# Antibody variants against a Bradyrhizobium DUF6894 protein

Picture a helix with charged side chains along it, flanked by hydrophobic strand residues and a loop rich in aspartates. That was the surface our antibody Fv covered on its target, a DUF6894 domain-containing protein from Bradyrhizobium. Every structure and binding effect here was inferred by computation, and none was observed experimentally.

The target: MTRYFFQITNGAPHDDDVGEELQDDHAAWVCAKRLARDIEDSLHPNGNWQVEVHDASGPVCVLRIQSKMLR

The starting antibody: VH: QVQLVQSGAEVKKPGSSVKVSCKASGYGFSLFSINWVRQAPGQGLEYLGIILPLFGITNYNEKFKGRVTITADKSTSTAYMELSSLRSEDTAVYYCARRGYIDFDTDEEDWVWGQGTMVTVSS VL: DVVMTQSPLSLPVTLGQPASISCRSSQSLVNSSGHTYLYWFQQRPGQSPRRLIYQASNRASGVPDRFSGSGSGTDFTLKISRVEAEDVGVYYCMQQGFGQMTFGQGTKLEIK

H: and L: mark the antibody's heavy and light chains, and target residues have no prefix. Numbering is sequential along each chain. Each trial was compared with the parent, meaning the best design up to that point.

## The heavy chain beside the helix

Trial 1 made H:F104Y in CDR-H3, and predicted affinity stayed about the same. The phenylalanine had only grazed V30 and R34, whereas the tyrosine rested against V30. That closer contact brought no clear benefit, so the starting design remained the parent.

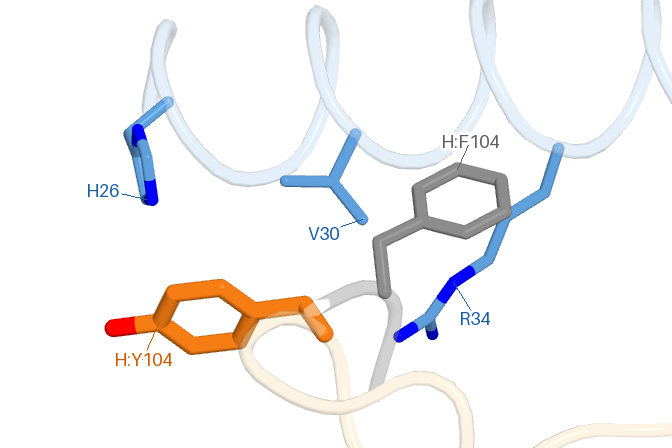
H:F104Y near H26, V30 and R34, with the old binder laid onto the new pose, the old side chain gray, the new one orange and target residues blue. Dashes in these pictures mark polar contacts in a single prediction; the text goes by what most predictions agree on, which may be fewer bonds.

Trial 2 made H:F29S in CDR-H1, and the antibody was far more likely to bind, by the model. Neither side chain did more than brush E20, so direct contact did not explain it. Nearby, however, H:Y27 gained packing against L22 and C31 and a hydrogen bond to R34. Removing a bulky ring may have let the loop settle differently. H:L52 lost its contact with L35, and H:D107 its salt bridge to R37, but this variant became the parent.

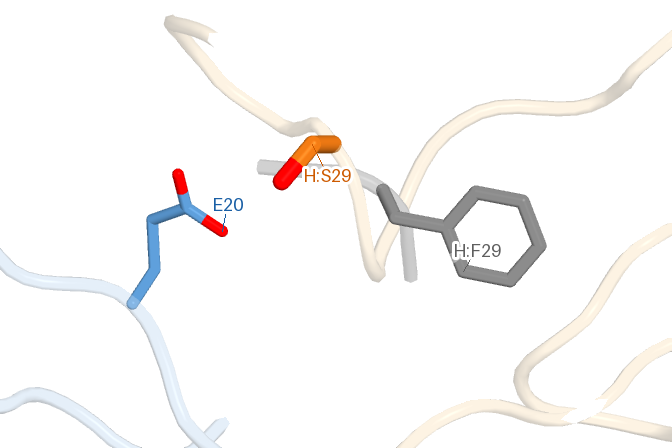
H:F29S, shown with target residue E20.

Trial 3, H:F104W, was predicted to be harmless but no real help. In this parent, the phenylalanine lay against Q23, H26 and A27, with a backbone hydrogen bond to R34. Tryptophan kept H26 and A27 and hydrogen-bonded to Q23 instead of R34. It looked like an even trade, and the parent was kept.

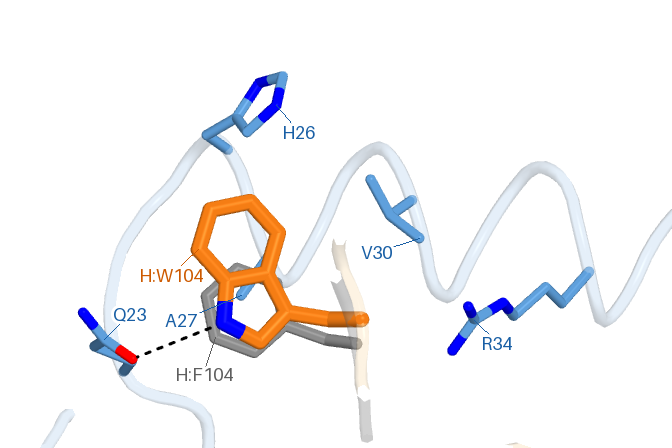
H:F104W among target residues Q23, H26, A27, V30 and R34.

## The light chain at the helix's charged face

Trial 4 introduced L:Y37R in CDR-L1, and predicted affinity increased. Tyrosine had leaned on D41 and hydrogen-bonded to it. Arginine preserved the packing and formed a salt bridge, and a positive charge plausibly suited this acidic end of the helix better than a neutral hydroxyl did. The mutation was carried forward, despite lost packing between H:Y27 and R34, H:F32 and D38, and H:R99 and D41.

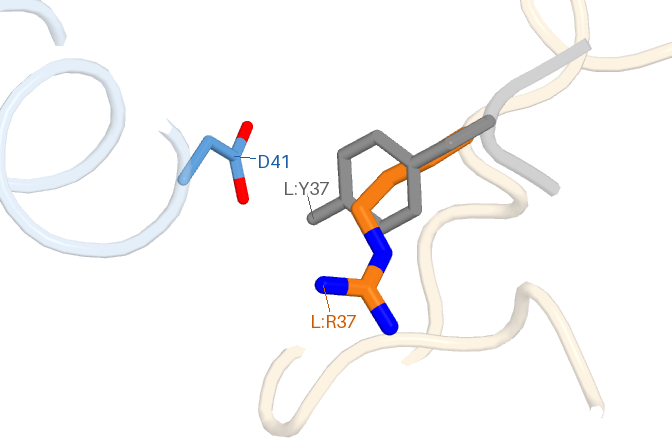
L:Y37R, shown with target residue D41.

Trial 5, L:Y39D, two residues along, was predicted to be harmful. Tyrosine had just reached the target's R37, while aspartate found no steady partner. H:F32 regained contact with D38, but H:F104 came away from V30, and hydrogen bonds from H:S30 to E20 and between the backbones of L:G99 and D41 disappeared. Such scattered losses suggested that the ring helped support the binding loops. The parent kept its tyrosine.

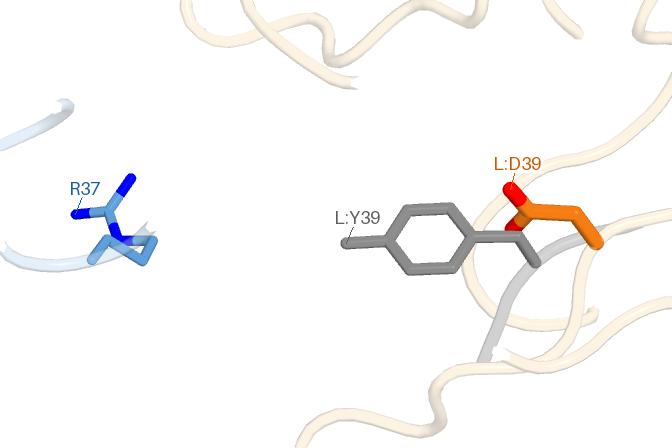
L:Y39D, shown with target residue R37.

## The heavy chain near the acidic loop

Trial 6 placed H:L54R in CDR-H2, and the model rated the antibody more likely to bind. Leucine had touched only D16. Arginine stretched along D16, V18 and E20, formed salt bridges with both acids and hydrogen-bonded to the backbone of G19. Its length and charge seemed well matched to this patch.

Around it, H:F55 gained contacts with D16 and L35, and H:S33 packed against D38. H:G28 and H:S30 gave up hydrogen bonds to E20, and H:L52 left I39. This became the parent.

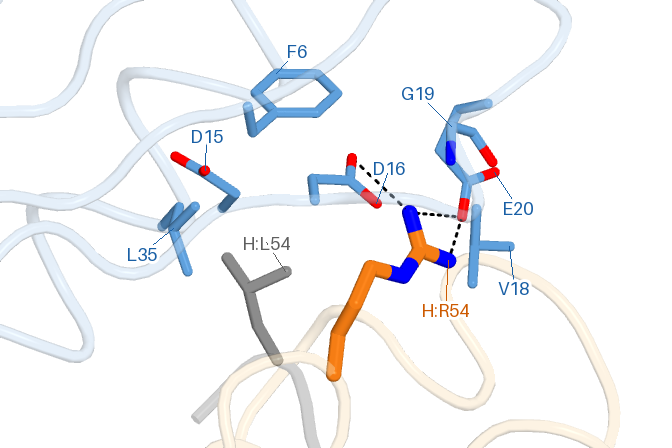
H:L54R with target residues including D16, V18, G19 and E20.

Trial 7, H:S30T in CDR-H1, left predicted affinity essentially unchanged. Neither residue held a steady target contact, so the extra methyl group apparently had little to act on. Elsewhere, E40 lost a salt bridge that L:R37 made in the parent and gained a hydrogen bond from the backbone of L:S32. Serine stayed.

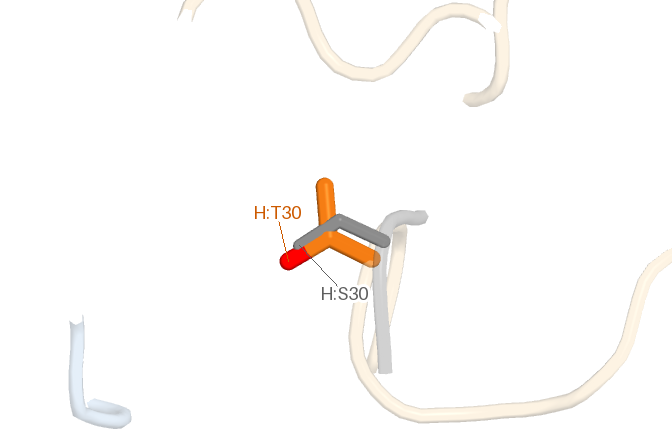
H:S30T, with no target residue close enough to be drawn.

## Along the helix and its flanks

Trial 8 made H:F104Y in the current parent, and the variant was about as likely to bind, by the model. Phenylalanine had covered A27 and V30, while tyrosine covered only A27. H:L31 picked up C31, while H:F32 lost L35 and L:R37 lost its bridge to E40. None of the aromatic rings tried here stood out, and phenylalanine remained.

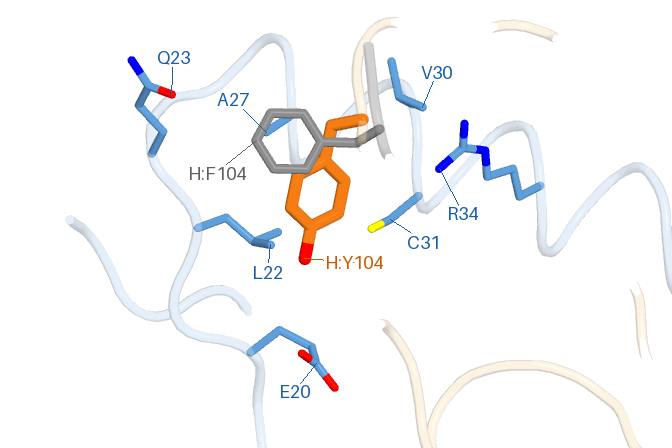
H:F104Y with target residues including A27, V30, C31 and R34.

Trial 9, L:Q96H in CDR-L3, was predicted to be harmless. Histidine hydrogen-bonded to S42 as glutamine had, suggesting that either polar side chain could do the job. Packing of H:S33 on D38 and H:I57 on I8 dropped away without evident cost, and the parent stood.

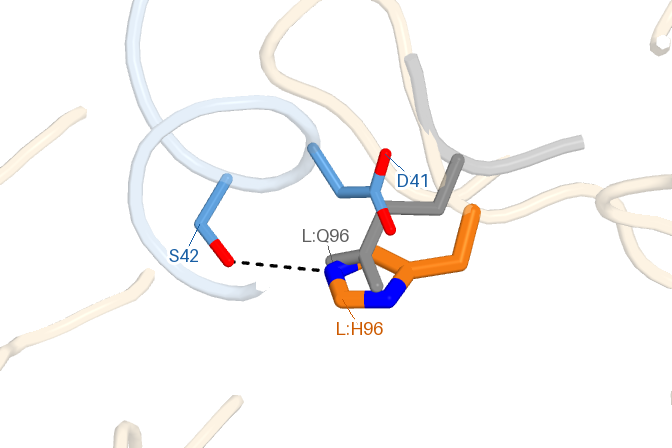
L:Q96H beside target residues D41 and S42.

Trial 10 made H:N59S in CDR-H2, and predicted affinity hardly moved. Asparagine had hydrogen-bonded to the backbone of S42, whereas the shorter serine only skimmed S42 and L43. The H:S33 packing on D38 and the L:R37 bridge to E40 also went. Asparagine was retained, although its hydrogen bond appeared dispensable.

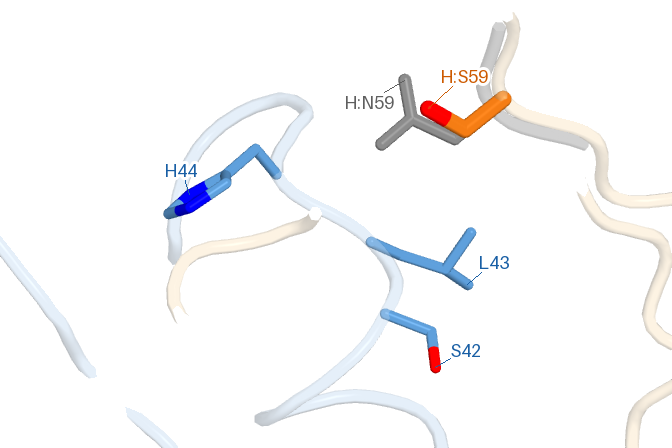
H:N59S beside target residues S42, L43 and H44.

Trial 11, L:H35Q in CDR-L1, was about as likely to bind as the parent, by the model, and was not adopted. Both residues made only glancing contact with the target's R37, consistent with a tolerant position at the rim. The L:R37 bridge to E40 was again absent.

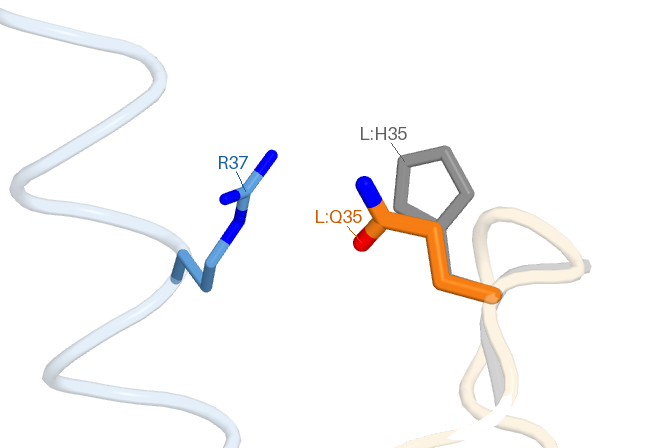
L:H35Q, shown with target residue R37.

Trial 12, H:D107E in CDR-H3, was predicted to be neutral. Aspartate had no stable target contact in this parent. The longer glutamate just reached R34 without forming a salt bridge, and L:R37 lost its bridge to E40. Extra reach seemed to buy nothing, so aspartate stayed.

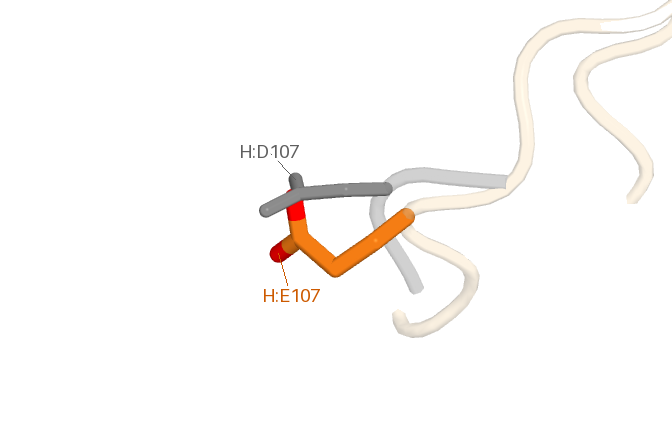
H:D107E, with no target residue near enough to appear.

Trial 13 introduced L:G97A in CDR-L3, and predicted affinity held roughly level. Alanine, like glycine, scarcely met D41. The L:Q96 hydrogen bond to S42 was lost, along with packing of H:S33 on D38 and H:I57 on I8. The contacts did not explain why this cost so little. The parent was unchanged.

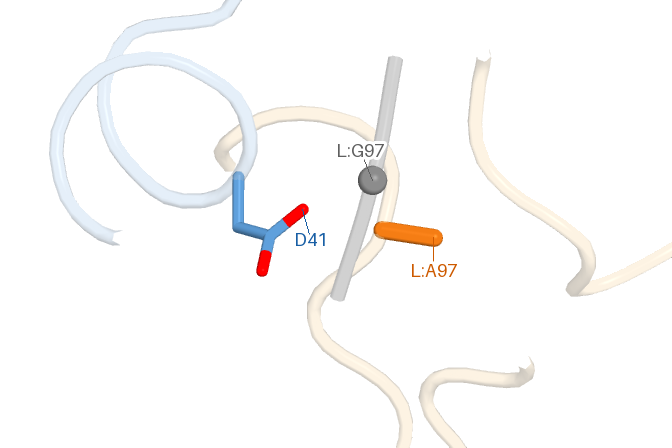
L:G97A, shown with target residue D41.

Trial 14, H:T106I in CDR-H3, was predicted to be harmless, without displacing the parent. Threonine had hydrogen-bonded to R34 through its backbone, while isoleucine merely brushed that residue, and H:S33 no longer packed against D38. R34 had other antibody partners, which may have cushioned the loss.

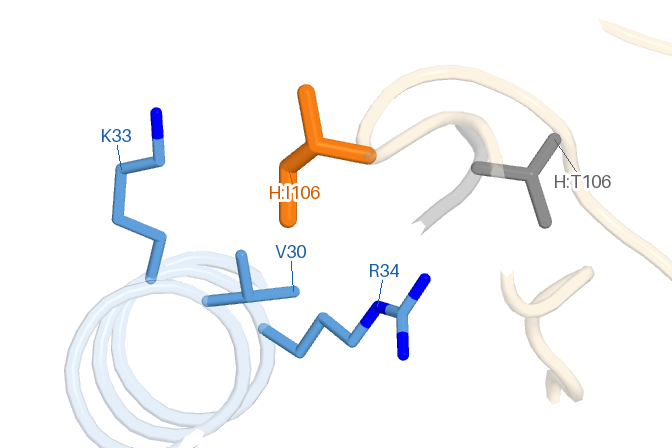
H:T106I near V30, K33 and R34, with the old binder laid onto the new pose.

Trial 15 made H:L52H in CDR-H2, and predicted affinity was much as before. Leucine had sat against L35, whereas histidine contacted D38, I39 and L43 and hydrogen-bonded to S42. Meanwhile H:I57 lost I8 and W49, and H:S33 lost its packing on D38. The neighbours' losses may have cancelled the local gains, and leucine stayed.

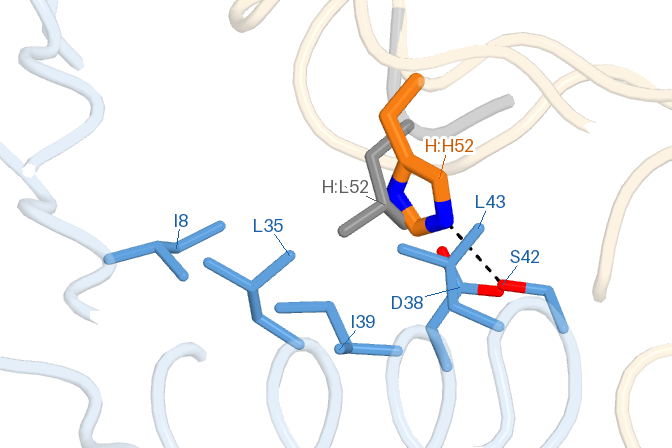
H:L52H among target residues I8, L35, D38, I39, S42 and L43.

## The whole interface

The best design was the variant from trial 6, carrying H:F29S/H:L54R/L:Y37R. By the model, it was far more likely to bind than the start, and its interface was predicted with confidence.

Its sequence: VH: QVQLVQSGAEVKKPGSSVKVSCKASGYGSSLFSINWVRQAPGQGLEYLGIILPRFGITNYNEKFKGRVTITADKSTSTAYMELSSLRSEDTAVYYCARRGYIDFDTDEEDWVWGQGTMVTVSS VL: DVVMTQSPLSLPVTLGQPASISCRSSQSLVNSSGHTRLYWFQQRPGQSPRRLIYQASNRASGVPDRFSGSGSGTDFTLKISRVEAEDVGVYYCMQQGFGQMTFGQGTKLEIK

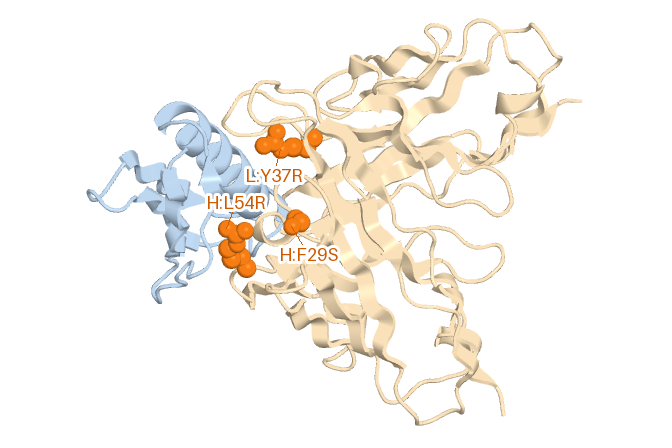
The whole final complex, with the target pale blue, the binder pale orange and the side chains of H:F29S/H:L54R/L:Y37R as orange spheres.

So what did this target want? The predictions favored long, positive side chains at its acidic patches: H:R54 against D16 and E20, and L:R37 joining H:R99 at D41. They also favored a small serine over phenylalanine at H:29, possibly because it let H:Y27 reach C31 and R34.

Between the acidic patches, hydrophobic H:L31, H:F32, H:F55 and H:I57 covered the surface around F6, I8, L35 and L43, while H:S33 hydrogen-bonded to D38. These positions were never varied, so their importance rested on modelled contacts alone.

The predictions tolerated other aromatic rings at H:104 and several polar swaps around the interface, and the bridge to E40 seemed optional. What they argued against was a bulky ring at H:29, the original uncharged residues at H:54 and L:37, and aspartate in place of L:Y39.